Interviewer: The target is an SRPBCC domain-containing protein from Bacteroidota: MADIRHKLTIKAAPAEVYHAITTQEGLSHWWCRNTVAKTETGFVNRFSFGKFVIEMKIMQLAPTQKVVWECLAATEEWIGTKVTFDLEDKDGNTVLRFGHTGWETQTDLFAVCSFDWAMFLRSLKLLCETGEGEPQ

The starting design is a 90-residue minibinder: GDAVELLLRMLDRVPEKEVAARFKAAIRRFAGEGYSPRDALRRAYAEVMALHPFKAGRIADRLADRKEELKREFGEYSDEDFDIVFDVLN

Modelled complex:
Amino acid sequence: MADIRHKLTIKAAPAEVYHAITTQEGLSHWWCRNTVAKTETGFVNRFSFGKFVIEMKIMQLAPTQKVVWECLAATEEWIGTKVTFDLEDKDGNTVLRFGHTGWETQTDLFAVCSFDWAMFLRSLKLLCETGEGEPQ
Amino acid sequence: GDAVELLLRMLDRVPEKEVAARFKAAIRRFAGEGYSPRDALRRAYAEVMALHPFKAGRIADRLADRKEELKREFGEYSDEDFDIVFDVLN
Repeated sequence: MADIRHKLTIKAAPAEVYHAITTQEGLSHWWCRNTVAKTETGFVNRFSFGKFVIEMKIMQLAPTQKVVWECLAATEEWIGTKVTFDLEDKDGNTVLRFGHTGWETQTDLFAVCSFDWAMFLRSLKLLCETGEGEPQ
Repeated sequence: GDAVELLLRMLDRVPEKEVAARFKAAIRRFAGEGYSPRDALRRAYAEVMALHPFKAGRIADRLADRKEELKREFGEYSDEDFDIVFDVLN
């Protein structure tokens, strides 16, 4: 088992970051332009990058603290993996601990996705700090 | 018409330069191996999608969003050429 992990500080309150990672408005402005999402445990968010479609079931919502998704559809290596966002309030800013966990092995795709997630998380940081993200 | 040449030229119009360059190289390689235009494009897109799914998907979305503009800019290509390209990307 292998996990992609990132840690970053976002100069915005945890409530703002939580909104950005849970709502259709938020997700479509930092990650995927073509997003169908609801802030509801059990809902399956859908992200479409052309033919590449990702479906993520919301497994856990802890407002301002934690979000967990399980991947139901994507490339084969992603199915059954989890995406986790852990938010910590630090002096009015957010320390975000990100995970994409449960990969079987560290393949070339694992390495590419590790870099891509870092770029998407930079997009999230930009959205929260400036109002403008860089979604795909 | 030549769907291979059309997509190569369209890929010069996207900001994802590194992935676009990989996509163009794969197109040229499969076309050089004697695959039909449609099969060369399919194989090239599948190869790029396997390692760069987000950016490959984003490129496809950008081109689809500009489809009518691209038909005007590349008016020397047939409707069939455009159909082949967008069938592959969608």

What is the site like?

Designer: It combines aromatic and aliphatic target residues, including W31, F49, F52, I54, W78, L109, V112, M119 and F120, with polar ones such as N34, K51, D108, D116 and E134. Nothing here is measured: every structure and every change in binding is a model's prediction.

Interviewer: What does G57→K do, in the binder's fourth helix?

Designer: The starting design has no reliable pose, so G57 has no assignable partners. Predicted affinity falls. The variant also lacks a dependable pose, leaving no contacts to explain why.

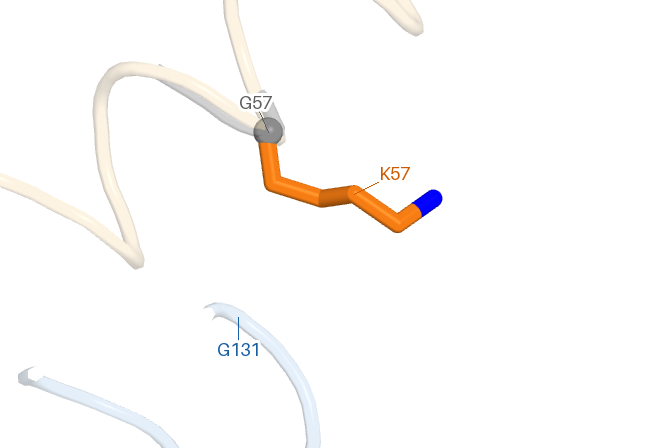
G57→K near target G131, with the old binder laid onto the new pose; close-ups show old side chains gray, new ones orange and target residues blue. Dashes in these pictures mark polar contacts in a single prediction; some don't hold up in repeat predictions, and the text doesn't count them.

Interviewer: And P53→L, in the same helix?

Designer: The proline's partners are likewise unknown. Predicted affinity falls, and the binder's placement stays uncertain. The starting sequence remains the working design.

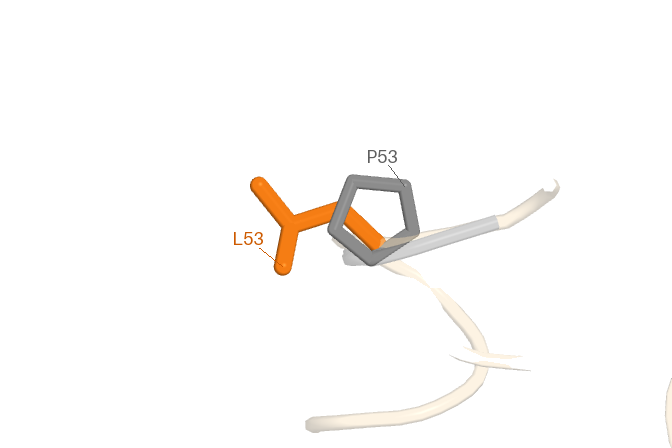
P53→L, with the old binder laid onto the new pose and no target residue close enough to draw.

Interviewer: What about its neighbor, F54→M?

Designer: Binder F54 has no trustworthy contacts either. Predicted affinity rises sharply, and this becomes the working design. M54 nestles against target F49, F52, I54, W78 and F120. A flexible, unbranched side chain probably fits this hydrophobic pocket better than a rigid ring.

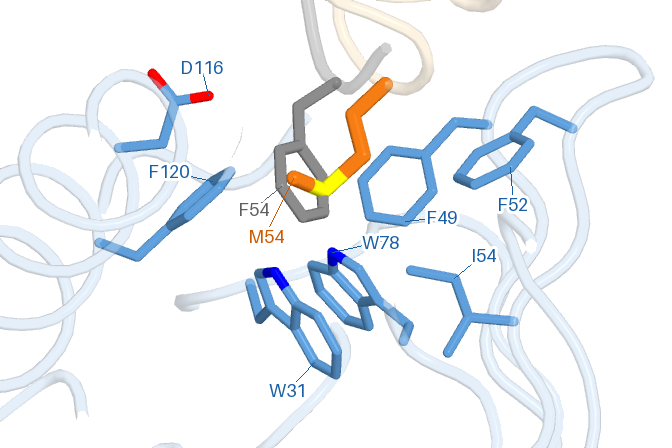
F54→M among target W31, F49, F52, I54, W78, D116 and F120.

Interviewer: How does K55→L fare together with N90→S?

Designer: Binder K55, in helix 4, grazes target D116 and Q136, while the terminal N90 makes a backbone hydrogen bond to target K51. Predicted affinity falls steeply. L55 lies against target D116 and M119, and S90 only brushes target K51. Elsewhere, binder L51 loses target D108 and L109, although binder P53 picks up L109. The lost bond or shifted packing may be responsible, but neither substitution is isolated.

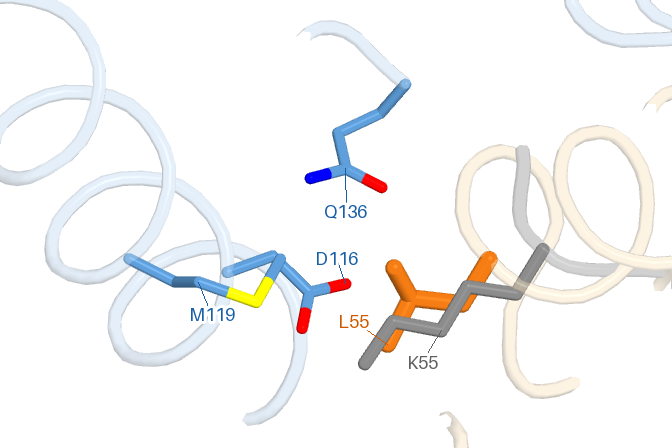
K55→L with target D116, M119 and Q136.

Interviewer: What happens with R42→E and E73→A?

Designer: These binder positions, in helices 3 and 4, have no lasting contact with the target. Predicted affinity rises, and both substitutions join the working design. Neither new residue engages the target, but binder G57 and D61 now hydrogen-bond to the backbone of target G50. The benefit seems indirect and cannot be assigned to either one.

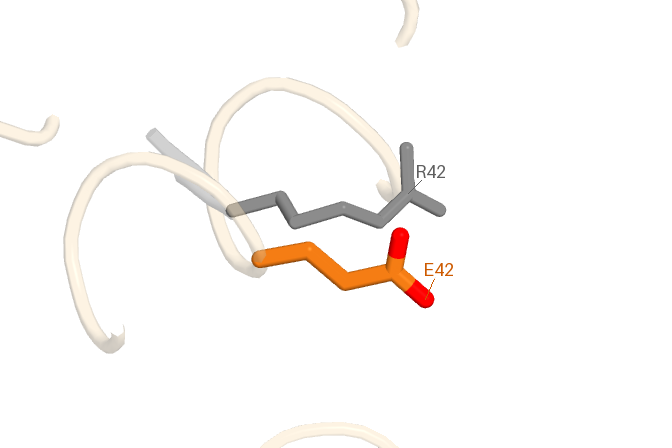
R42→E, with no target residue close enough to draw.

Interviewer: And L51→E with M54→F?

Designer: Binder L51, in helix 3, rests on target D108, L109 and V112, while M54 fills the pocket, now touching target W31 too. There is a large fall in predicted affinity, and no reliable pose remains. Glutamate may be repelled by target D108, and the ring may fit poorly, but their effects are mixed here.

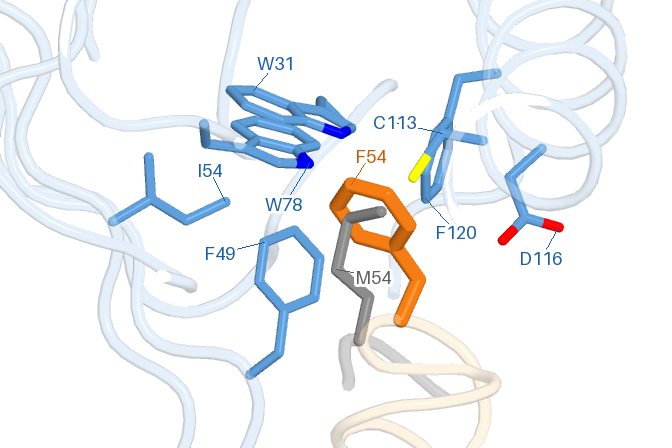
M54→F with target W31, F49, I54, W78, C113, D116 and F120.

Interviewer: What does L51→S do alone?

Designer: It replaces the leucine covering that same target patch, D108, L109 and V112. Predicted affinity falls sharply. Serine only skims L109 and V112, suggesting that it is too small and polar to cover them.

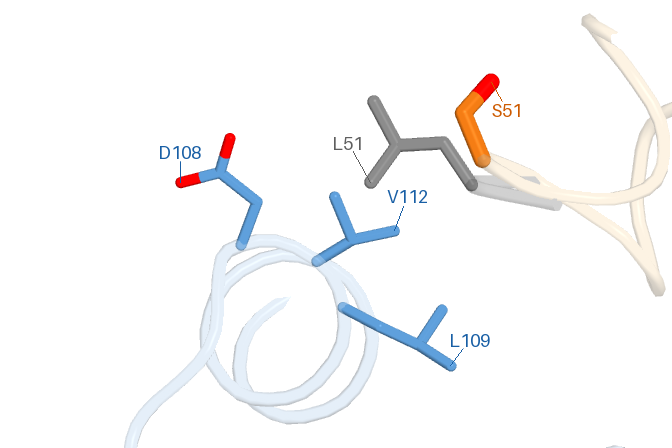
L51→S beside target D108, L109 and V112.

Interviewer: How about P53→I?

Designer: In the working design, P53 leans on target F52. Predicted affinity falls a long way, and the pose becomes uncertain. Since leucine also does worse here, hydrophobicity seems insufficient; proline's compact ring may shape the start of helix 4.

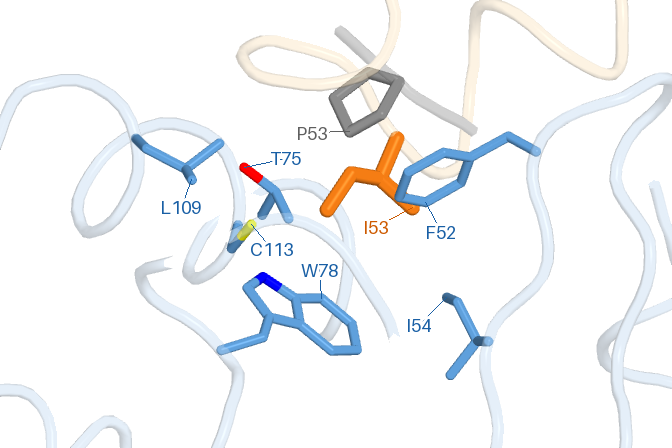
P53→I with target F52, I54, T75, W78, L109 and C113.

Interviewer: And K55→S?

Designer: Binder K55 now forms a salt bridge with target D116. With serine, predicted affinity falls. S55 just reaches target Q136, so it probably gives up the charge pair without supplying packing in exchange.

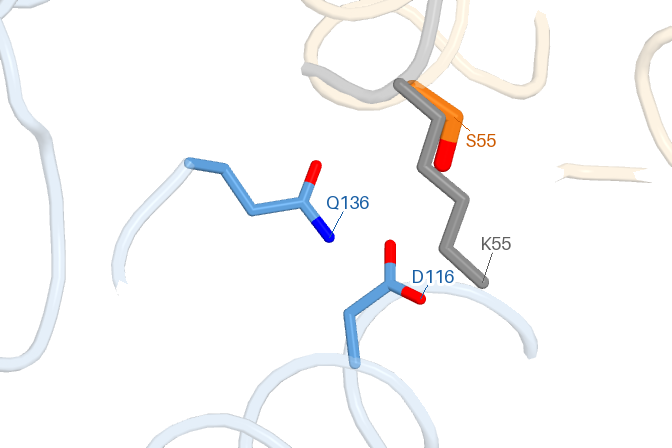
K55→S with target D116 and Q136.

Interviewer: What comes of pairing E42→R with M54→F?

Designer: Binder E42 has no regular target partner, and M54 occupies the pocket. Predicted affinity falls heavily. R42 stays unengaged, while F54 touches all of methionine's partners plus target D116. The contacts alone don't explain the loss, though it agrees with the earlier preference for methionine.

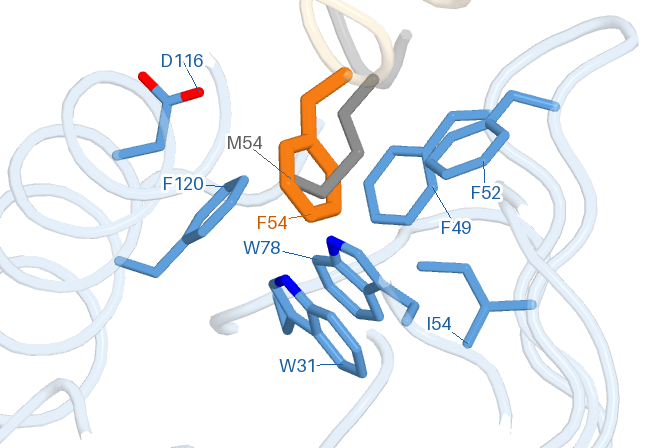
M54→F among target W31, F49, F52, I54, W78, D116 and F120.

Interviewer: What about the charge reversals E16→R and R58→E?

Designer: Binder E16, in a loop, lightly touches target Q136. Binder R58, in helix 4, lies against target Q136 and R33, despite sharing R33's positive charge. Predicted affinity falls greatly, with no dependable pose left. Removing an apparent repulsion is evidently no guarantee of improvement, although either substitution could cause the loss.

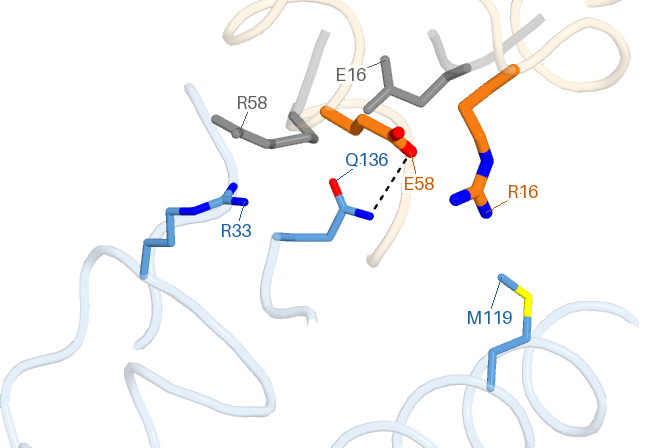
R58→E and E16→R with target R33, M119 and Q136.

Interviewer: And L89→K, in binder helix 5?

Designer: L89 makes only glancing contact with target K51. Predicted affinity falls sharply. K89 keeps that faint contact, but binder Y45 and V88 lose their hold on target K51, and binder G57 loses its bond to target G50. Repulsion between the lysines may unsettle this edge of the interface.

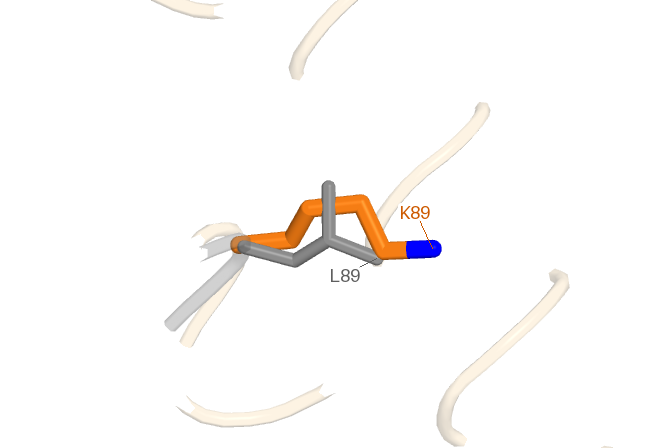
L89→K, with no target residue close enough to draw.

Interviewer: How does M54→F do alongside A73→E?

Designer: Binder M54 sits in the pocket, and A73 has no persistent target contact. The fall in predicted affinity is large. F54 reaches the pocket and target D116, E73 engages nothing steadily, and binder L51 loses target L109. The ring may disturb nearby packing, though E73 could contribute.

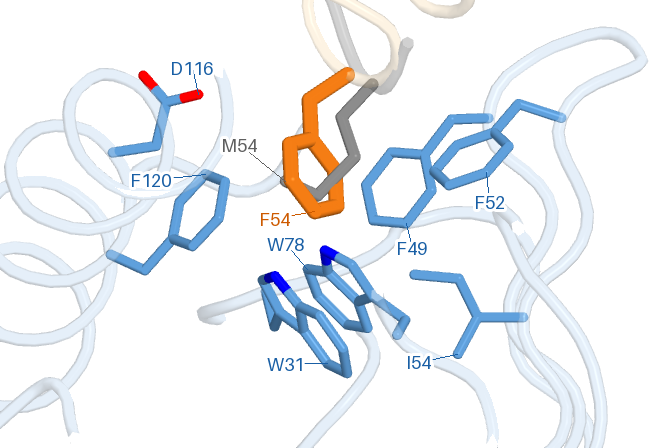
M54→F with target W31, F49, F52, I54, W78, D116 and F120.

Interviewer: What about M54→A alone?

Designer: The methionine touches target W31, F49, F52, I54, W78 and F120. Predicted affinity falls steeply, and the binder can no longer be placed reliably. Alanine presumably leaves the pocket underfilled, whereas phenylalanine has enough bulk but a less suitable shape.

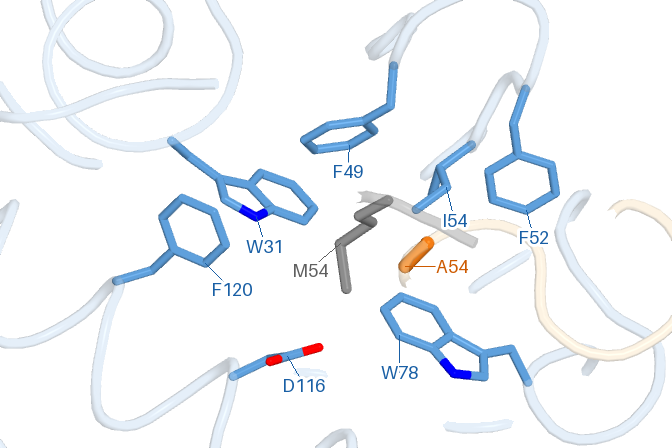
M54→A among target W31, F49, F52, I54, W78, D116 and F120.

Interviewer: And K55→L, A56→L and N90→S together?

Designer: Binder K55 has its salt bridge to target D116, its helix neighbor A56 has no steady partner, and N90 now only grazes target K51. Predicted affinity rises, making this the working design. L55 rests against target D116 and M119, L56 has no lasting target contact, and S90 brushes target K51. Binder D61 gains a hydrogen bond to target N34, while binder R58 leaves target Q136 and the like-charged R33.

That rearrangement and leucine's packing may outweigh the lost salt bridge. K55→L and N90→S fare badly in the earlier variant, so context seems to matter. A56→L cannot take sole credit, because R42→E and E73→A are also present now.

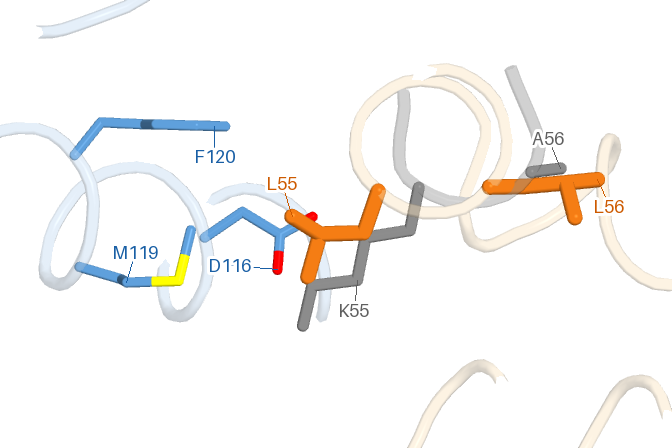
K55→L and A56→L with target D116, M119 and F120.

Interviewer: What do L51→M and D61→L do?

Designer: Binder L51 contacts target D108 and L109, while D61, in helix 4, hydrogen-bonds to target N34 and the backbone of G50. Predicted affinity falls sharply, and the pose is no longer trustworthy. Leucine's side chain cannot make those bonds, which is a plausible cause, but methionine at 51 may also fit poorly.

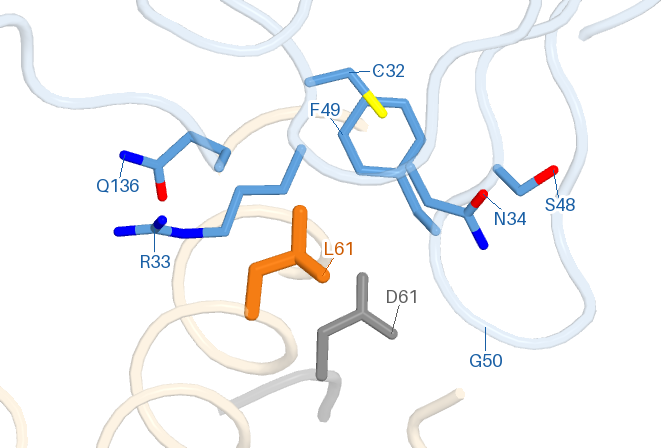
D61→L with target C32, R33, N34, S48, F49, G50 and Q136.

Interviewer: Which design comes out best overall?

Designer: The one carrying R42→E, F54→M, K55→L, A56→L, E73→A and N90→S. Its predicted affinity is far above the start's, and its interface is modelled with confidence. Its sequence is: GDAVELLLRMLDRVPEKEVAARFKAAIRRFAGEGYSPRDALERAYAEVMALHPMLLGRIADRLADRKEELKRAFGEYSDEDFDIVFDVLS

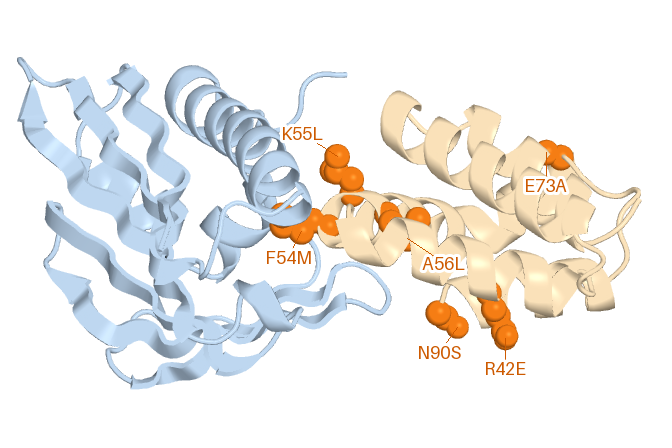
The final complex, with the target pale blue, the binder pale orange and side chains that differ from the start as orange spheres.

Interviewer: So what does this target want from a binder?

Designer: The predictions favor methionine at binder position 54, reaching into the pocket of target W31, F49, F52, I54, W78 and F120. Around it, they favor proline at 53 against target F52 and leucine at 51 against target D108 and L109. Position 55 does better with lysine pairing with target D116 than with serine; leucine covering D116 and M119 is favored only in the final combination.

Polar contacts surround this core in the model. Binder G57 and D61 bond to the backbone of target G50, D61 also to target N34, and binder R58 and R62 form salt bridges with target E134. Binder Y45 and the V88 backbone hold target K51, while binder M49 and H52 lie against target F52 and V112, respectively. Most of these are never varied alone, so their individual worth is uncertain.

The predictions argue against phenylalanine or alanine at binder position 54, serine at 51, leucine or isoleucine at 53, and lysine at 57 or 89. They also favor judging substitutions in combination, including at positions that never steadily touch the target.